Student: The target is the thioredoxin-like protein YdbP from Sporolactobacillus: MKAIETAEEFKEVTGQPKTVIIKFETTWCPDCKRLNTYVDDIVKDFSFEWFSADRDKFPDLSEKYQVLGIPSLLAFRNGEKTAHLRADDKSPDEIREYLKTIEA
The starting binder is a nanobody: QVQLQESGGGLVQPGGSLRLSCAASGSISRILGMGWYRQTPGNQRELVATITSGGRITYADSLKGRFTISRENAENTVYLQMNSLKPEDTAIYYCKYMVQTRNLDVDFYWGQGTQVTVSS

In silico complex, binder last:
């Protein structure tokens, strides 16, 4: 999963006319590490583009999109947030249910 | 703020049928999906069937052809028709709704569960 390195890159990838998933996380977060043990299997089952963003590296984006918990899975299309899942307390099946709704 | 009420469980003979229903009430912004899970003692909850607001249906592979999920749009109600019931289907059945709330947040709500017992 490609990490967003700049705010300009974030704006570019989220501005596309197709849905992009941004995984907000940090490197120290235990729930983020747990998600990362299975997230690649989930990514393979969906047609989305996926990026990660470090919440501590991008405090302005985290505030703008109200990323209060991590990990969080945000959907973007045409520069707008379209869905937001706090994933710290979600099972793999619940994450898949969320993504199926967005894909349709 | 969403309340889920399950009904239709009970005792049935092998080969019988049951229809479960689950109605949602309360402050509902948007229902994105509805589904059924089941749990036996000592095991994790397992998926039975889901249906999205767009009509996409998913079944557990082992249950295809025996169970049918459907919904009533006007009533915010989901159903599970269970046919050809086997003793292995004995479990607590839970409904779950996926709801989009304010600020586009997505949350899940669970019912209390209803017991289905298939006696041999």
């Amino acid at each position: 999963m490609k990490a967003i390195e700049t705010a300009e890159e974030f704006k570019e990838v989220t501005g596309q006319p197709k849905t992009v998933i941004i995984k907000f996380e940090t490197t120290w977060c235990p729930d983020c590490k747990r998600l990362n043990t299975y997230v690649d299997d989930i990514v393979k089952d969906f047609s989305f583009e996926w990026f990660s963003a470090d919440r501590d590296k991008f405090p302005d984006l985290s505030e703008k999109y109200q990323v209060l918990g991590i990990p969080s899975l945000l959907a973007f299309r045409n520069g707008e947030k379209t869905a937001h899942l706090r994933a710290d307390d979600k099972s793999p099946d619940e994450i898949r249910e969320y993504l199926k709704t967005i894909e349709a | 703020q969403v309340q889920l009420q399950e009904s239709g469980g009970g005792l049935v003979q092998p080969g019988g049928s049951l229809r479960l229903s689950c109605a949602a009430s309360g402050s509902i912004s948007r229902i994105l999906g509805m589904g059924w899970y089941r749990q036996t003692p000592g095991n994790q909850r397992e998926l039975v069937a889901t249906i999205t607001s767009g009509g996409r249906i998913t079944y557990a592979d082992s249950l295809k052809g025996r169970f049918t999920i459907s919904r009533e749009n006007a009533e915010n109600t989901v159903y599970l028709q269970m046919n050809s019931l086997k003793p292995e289907d004995t479990a607590i059945y839970y409904c779950k709704y996926m709801v989009q709330t304010r600020n586009l947040d997505v949350d899940f709500y669970w019912g209390q569960g209803t017991q289905v017992t298939v006696s041999s």
Where do they meet?

Tutor: Numbering sequentially along each chain, the binder's CDR3 loop pairs its backbone with target strand residue His84. Nearby, binder side chains meet a helical face carrying target Glu94, Glu97, Tyr98 and Thr101. All structures and outcomes here are computed, not measured.

Student: The first mutation is aspartate 105 to glutamine in CDR3, where the aspartate only grazes target His84. Does it make the nanobody bind better?

Tutor: Yes, predicted binding goes up. Gln105 rests against His84, probably helped by its longer reach. This variant becomes the current lead.

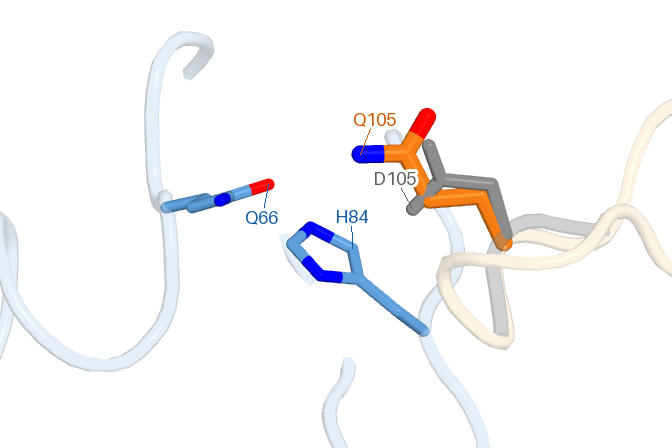
Aspartate 105 to glutamine near target Gln66 and His84, with the old side chain gray, the new one orange and target residues blue. Here and below, any dashes link polar atoms that lie close in one sampled model; only those that persist from model to model count as bonds in the text.

Student: Next come leucine 32 to asparagine and glycine 33 to serine in CDR1, with lysine 96 to aspartate in CDR3. Leu32 touches target Thr101, Gly33 has no stable partner, and Lys96 forms a salt bridge with target Glu94. Does this weaken or strengthen binding?

Tutor: It weakens predicted binding sharply. Asn32 still meets Thr101 and Ser33 brushes target Glu97 and Thr101, but Asp96 has no lasting contact. The lost salt bridge may outweigh contacts gained elsewhere.

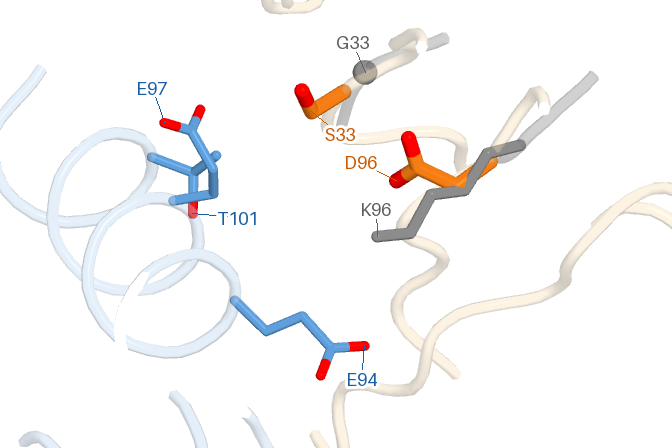
Lysine 96 to aspartate and glycine 33 to serine, with target Glu94, Glu97 and Thr101.

Student: Is lysine 96 to aspartate alone, replacing that partner of target Glu94, likely to strengthen binding?

Tutor: No, it probably weakens it greatly. The bridge disappears and Asp96 sits near target Glu97, where two negative charges plausibly repel.

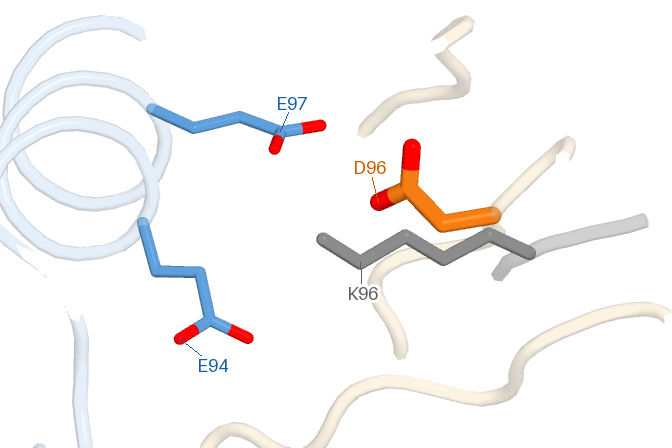
Lysine 96 to aspartate, with target Glu94 and Glu97.

Student: Take leucine 32 to tyrosine, beside target Thr101, plus valine 106 to serine and phenylalanine 108 to methionine in CDR3. Val106 pairs backbones with target His84 and touches Tyr98, while Phe108 lies against target Lys90, Glu94 and Glu97. Is binding better?

Tutor: No, it is predicted to be far worse, and the binder cannot be placed reliably. Losing both valine's nonpolar branch and the aromatic ring may strip away important packing.

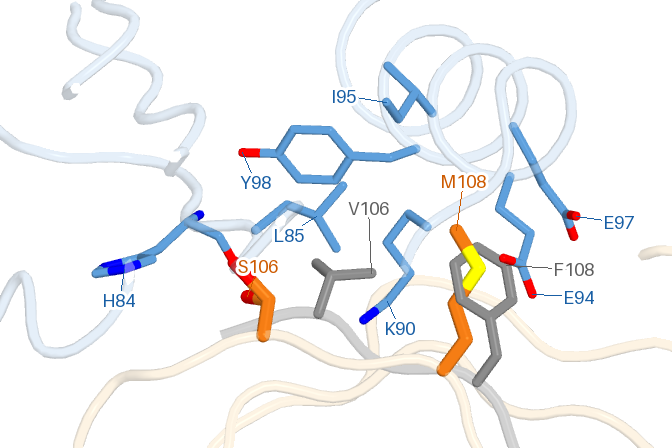
Valine 106 to serine and phenylalanine 108 to methionine, near target His84, Lys90, Glu94 and Tyr98.

Student: What about lysine 96 to histidine, methionine 98 to arginine and valine 106 to tryptophan, all in CDR3? On the target, the lysine contacts Glu94, the methionine Glu97 and Thr101, and the valine His84 and Tyr98. Weaker or stronger?

Tutor: Much weaker in the prediction, with no trustworthy arrangement to inspect. Arginine and tryptophan may crowd the helix, while histidine, usually neutral, would poorly replace lysine's charge.

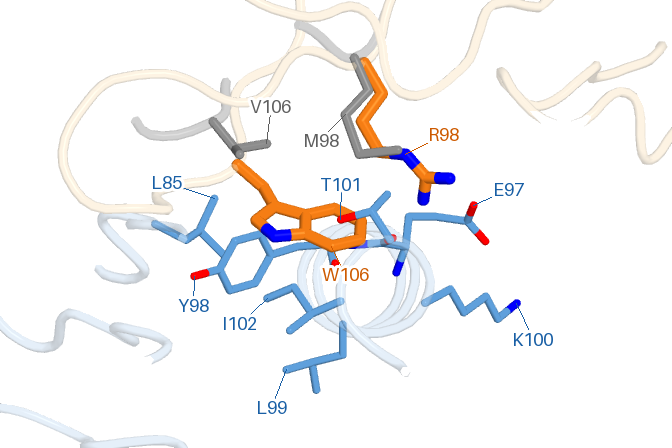
Valine 106 to tryptophan and methionine 98 to arginine, laid onto the earlier design's pose near target Leu85, Glu97, Tyr98 and Thr101.

Student: In CDR3, Gln100 hydrogen-bonds to the backbone of target Thr82, and Leu104 touches target Lys81 and Thr82 while pairing with His84. Are glutamine 100 to serine and leucine 104 to tyrosine likely to help?

Tutor: No, they probably weaken binding a great deal. Tyr104 keeps the backbone pairing and Thr82 but loses Lys81, and Ser100 holds nothing steadily, perhaps being too short. Either loss could matter.

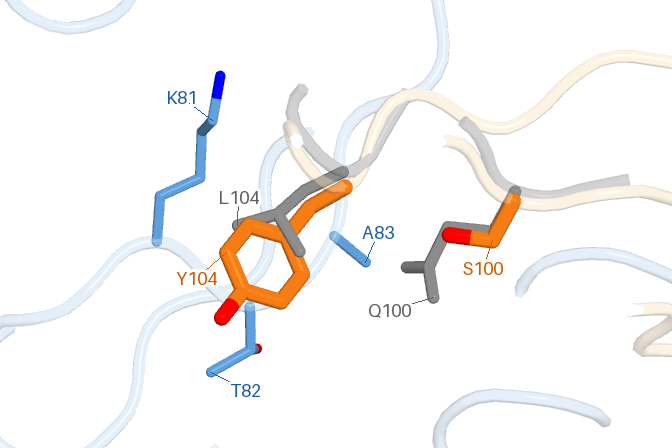
Leucine 104 to tyrosine and glutamine 100 to serine, with target Lys81, Thr82 and Ala83.

Student: Does methionine 98 to leucine, where the methionine lies against target Glu97 and Thr101, improve binding?

Tutor: No, modelled binding is far worse. Leu98 retains only Thr101, suggesting that the shorter, branched side chain fits less well among this lead's other residues.

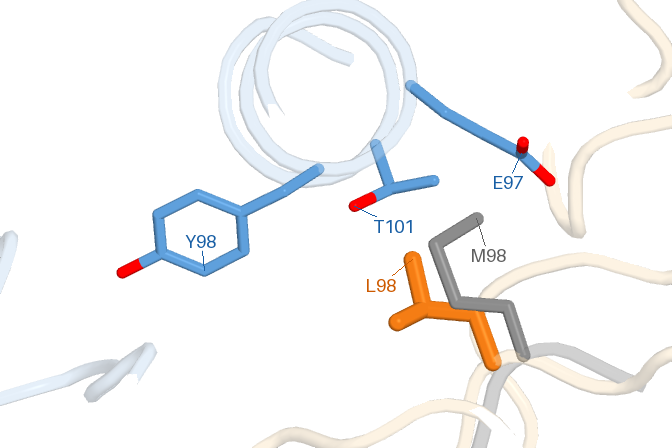
Methionine 98 to leucine, with target Glu97, Tyr98 and Thr101.

Student: Does pairing leucine 32 to asparagine with lysine 96 to aspartate, at the contacts with target Thr101 and Glu94, weaken or strengthen binding?

Tutor: It weakens computed binding severely, leaving the binder's position uncertain. That is consistent with the cost of Asp96 alone.

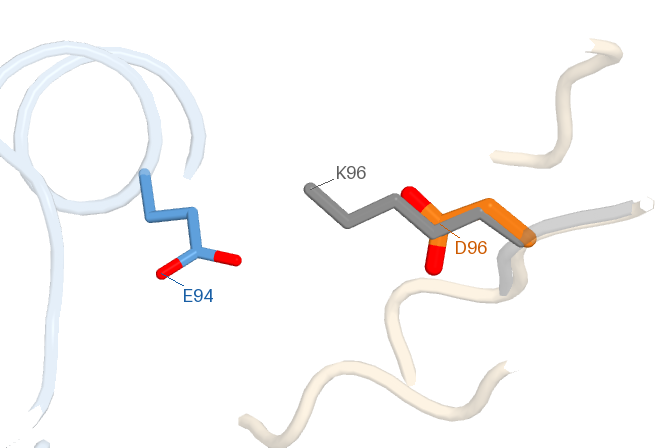
Lysine 96 to aspartate, laid onto the earlier design's pose beside target Glu94.

Student: Now lysine 96 to tyrosine and phenylalanine 108 to histidine, changing the bridge to target Glu94 and the ring over target Lys90, Glu94 and Glu97. Is stronger binding likely?

Tutor: No, much weaker binding is expected. Tyr96 touches Glu97, and His108 keeps Lys90 and Glu94, hydrogen-bonding to the latter's backbone. However, the Glu94 salt bridge goes, as does one between binder Asp107 and target Lys90. A new bridge from binder Arg56 to target Glu103 apparently cannot compensate.

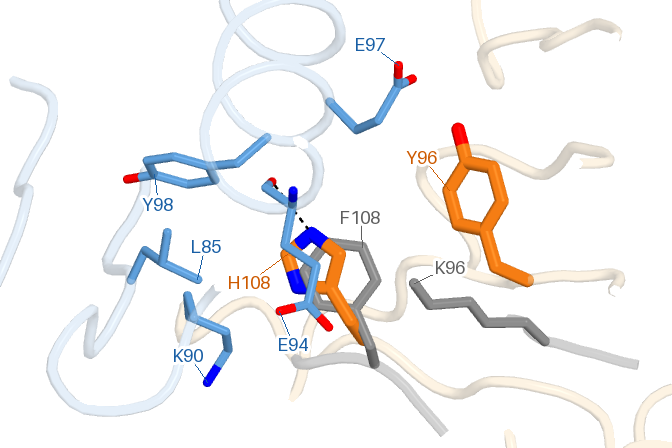
Phenylalanine 108 to histidine and lysine 96 to tyrosine, near target Lys90, Glu94 and Glu97.

Student: Do leucine 104 to phenylalanine, by target Lys81 and Thr82, and phenylalanine 108 to glutamate, by target Lys90 and the helix glutamates, give better binding?

Tutor: No, predicted binding falls steeply, and no dependable complex emerges. Glu108 would bring negative charge to an acidic patch, though the larger Phe104 may contribute too.

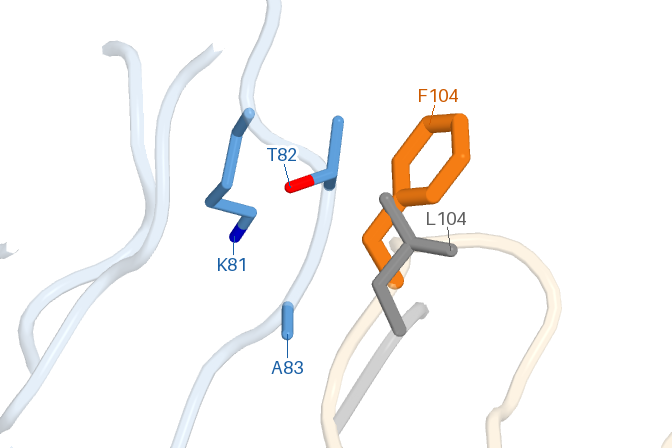
Leucine 104 to phenylalanine, with target Lys81, Thr82 and Ala83.

Student: Binder Leu104 and Val106 both pair with target His84, and between them cover target Lys81, Thr82 and Tyr98. Do leucine 104 to asparagine and valine 106 to asparagine weaken or strengthen binding?

Tutor: They greatly weaken it in the prediction, and the contacts are unresolved. Asparagine can make the same backbone bonds, so the pairing may need support from nonpolar side chains.

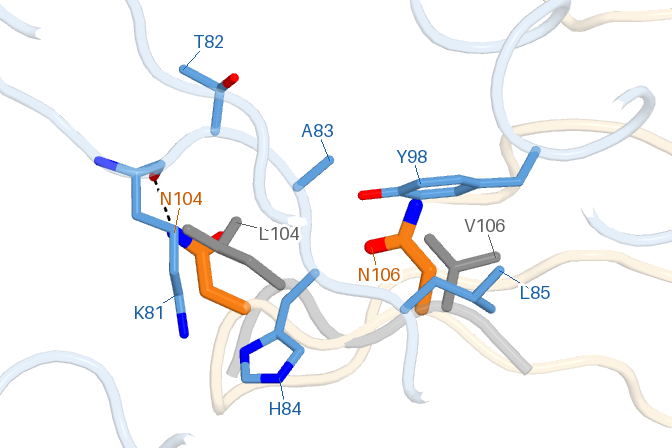
Leucine 104 and valine 106 to asparagine, near target Lys81, Thr82, His84 and Tyr98.

Student: Consider valine 106 to threonine, aspartate 107 to proline and phenylalanine 108 to tryptophan. This stretch contacts target His84, Tyr98 and the helix glutamates, and bridges to Lys90. Is that likely to strengthen binding?

Tutor: No, it probably weakens it drastically, with no clear binding geometry. Proline removes a charge and constrains the backbone, which could disturb the pairing, but its effect cannot be separated from the others.

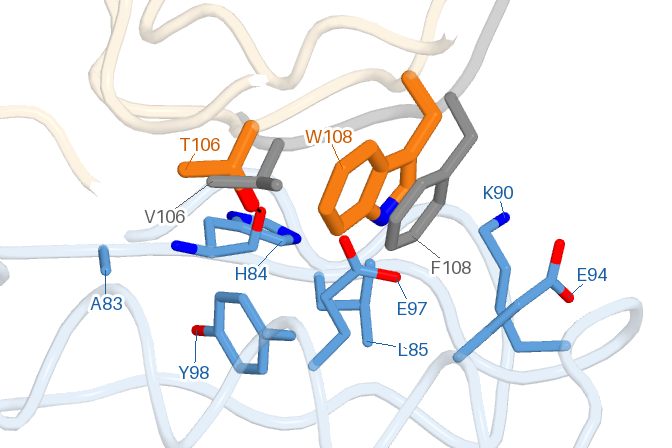
Phenylalanine 108 to tryptophan and valine 106 to threonine, near target His84, Lys90, Glu94 and Tyr98.

Student: Another variant combines glycine 33 to serine, lysine 96 to aspartate and, in CDR3, arginine 102 to glutamate. Of the old residues, only Lys96 has a steady partner, target Glu94. Does it bind better?

Tutor: Yes, predicted binding rises, and all three join Gln105 in the current lead. Ser33 hydrogen-bonds to target Glu97, while binder Tyr37, Met98 and Trp110 gain contacts with target Asp93, Tyr98 and Glu94, respectively. These may offset Asp96 lying near Glu97. Yet Ser33 and Asp96 fare badly alongside Asn32 and Arg102, and Glu102 has no stable partner, so the contacts don't fully explain the gain.

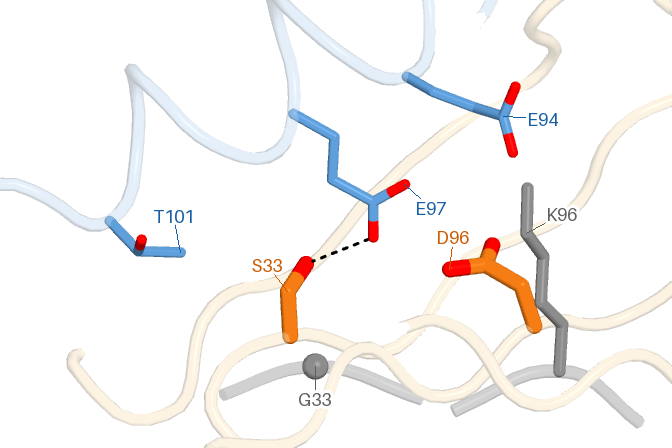
Lysine 96 to aspartate and glycine 33 to serine, with target Glu94, Glu97 and Thr101.

Student: From that lead, take serine 33 to tyrosine, threonine 50 to lysine in CDR2, and phenylalanine 108 to lysine. Ser33 and Thr50 touch target Glu97, and Phe108 touches target Lys90 and Glu94. Weaker or stronger?

Tutor: Far weaker, as modelled. Tyr33 hydrogen-bonds to Glu94 and Lys108 forms a salt bridge with it, but Lys50 hardly reaches Glu97. The binder shifts, and its framework Tyr37 loses target Asp93 and Glu97. The new bonds seem to come at the expense of overall fit.

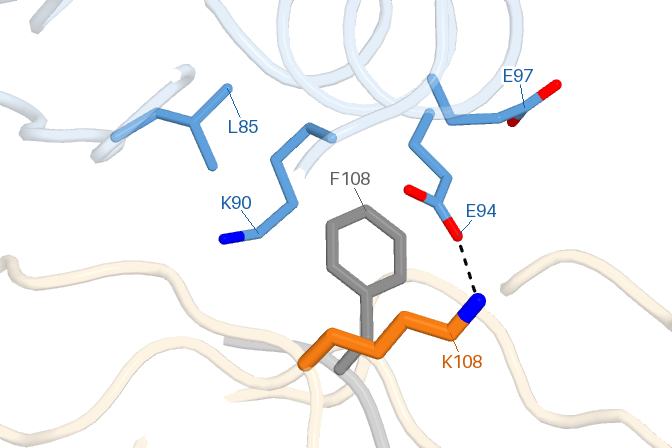
Phenylalanine 108 to lysine, with target Leu85, Lys90, Glu94 and Glu97.

Student: Are methionine 98 to glutamate, glutamine 105 to aspartate and phenylalanine 108 to aspartate likely to strengthen binding? On the target, the methionine now touches Glu97, Tyr98 and Thr101, the glutamine His84, and the ring Lys90 and Glu94.

Tutor: No, a large loss is predicted, without a credible placement. Trading nonpolar packing for acids beside an acidic helix is a likely cause, and the earlier helpful mutation at 105 is undone.

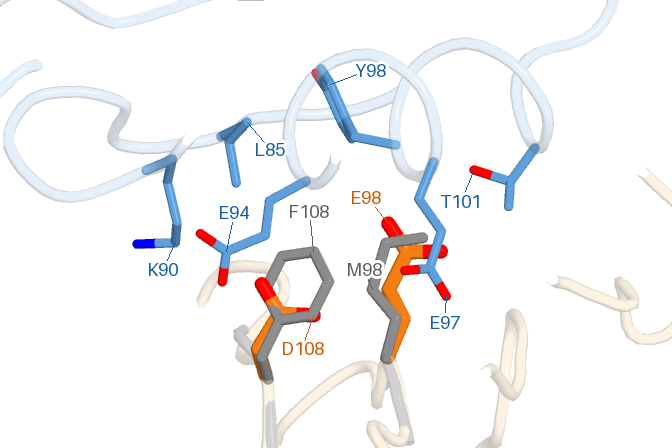
Methionine 98 to glutamate and phenylalanine 108 to aspartate, laid onto the earlier design's pose near target Lys90, Glu94, Glu97 and Tyr98.

Student: Binder Ser33 bonds to target Glu97, and Asn103 in CDR3 bonds to target Gln66 and, through its backbone, Lys81. Do serine 33 to valine and asparagine 103 to arginine improve binding?

Tutor: No, computed binding is much worse. Val33 lacks the hydroxyl for that bond, and Arg103 keeps Gln66 but loses Lys81. Binder Leu32 and Leu104 also lose target Thr101 and Lys81, respectively, suggesting that both loops loosen.

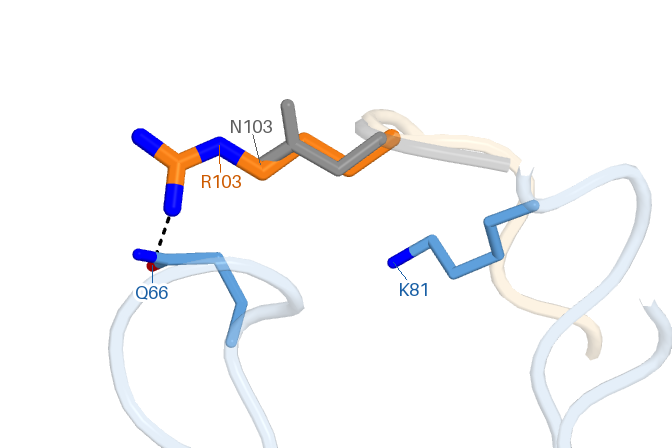
Asparagine 103 to arginine, with target Gln66 and Lys81.

Student: Does aspartate 107 to methionine weaken or strengthen binding? In the current lead, the aspartate only skims target Lys90.

Tutor: It weakens predicted binding heavily. Met107 finds no steady partner, although binder Gln100 and Phe108 gain contacts. The contacts hardly explain so large a drop, but attraction to Lys90 may matter even at a distance.

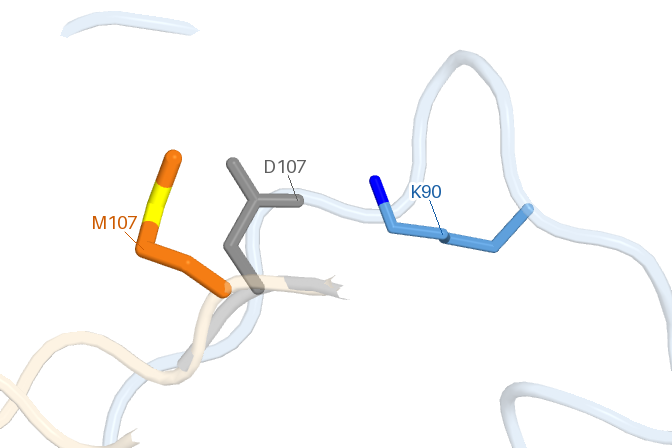
Aspartate 107 to methionine, with target Lys90.

Student: Are leucine 32 to asparagine and methionine 98 to leucine likely to strengthen binding? Both old residues touch target Thr101, and the methionine also meets target Glu97 and Tyr98.

Tutor: Yes, likely, and this becomes the current lead. Asn32 keeps Thr101, while Leu98 touches only Tyr98, so the contacts offer no obvious reason. Since Leu98 alone hurts the earlier lead, its effect probably depends on Asn32 or the mutations adopted in between.

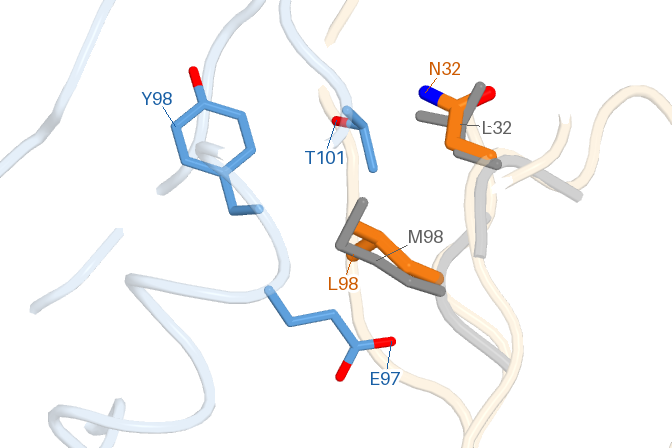
Methionine 98 to leucine and leucine 32 to asparagine, with target Glu97, Tyr98 and Thr101.

Student: Which design comes out best overall?

Tutor: That one, with Asn32, Ser33, Asp96, Leu98, Glu102 and Gln105. It is predicted to bind far better than the start: QVQLQESGGGLVQPGGSLRLSCAASGSISRINSMGWYRQTPGNQRELVATITSGGRITYADSLKGRFTISRENAENTVYLQMNSLKPEDTAIYYCDYLVQTENLQVDFYWGQGTQVTVSS

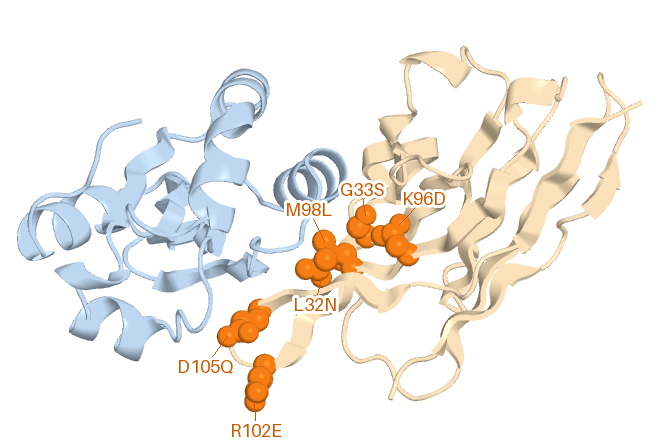
The final complex, with the target pale blue, the binder pale orange and side chains that differ from the start as orange spheres.

Student: So what does this target want from a binder?

Tutor: Along the strand, the predictions favor nonpolar Leu104 and Val106 pairing their backbones with target His84, with Gln105 resting against it and Asn103 bonding to target Gln66 and Lys81. They also favor acidic Asp107 near target Lys90 and aromatic Phe108 across target Lys90, Glu94 and Glu97. Of these, only positions 105 and 107 are isolated by single mutations.

On the helix, they favor hydroxyl groups from binder Ser33 and Tyr37 bonding to target Glu97, and a nonpolar residue at binder position 98 against target Tyr98. Asp96 and Leu98 are favored only in combination with other mutations, so avoid copying either alone. The predictions also argue against combinations that make binder positions 104 and 106 polar or bulky, or that replace the ring at 108 with a charge.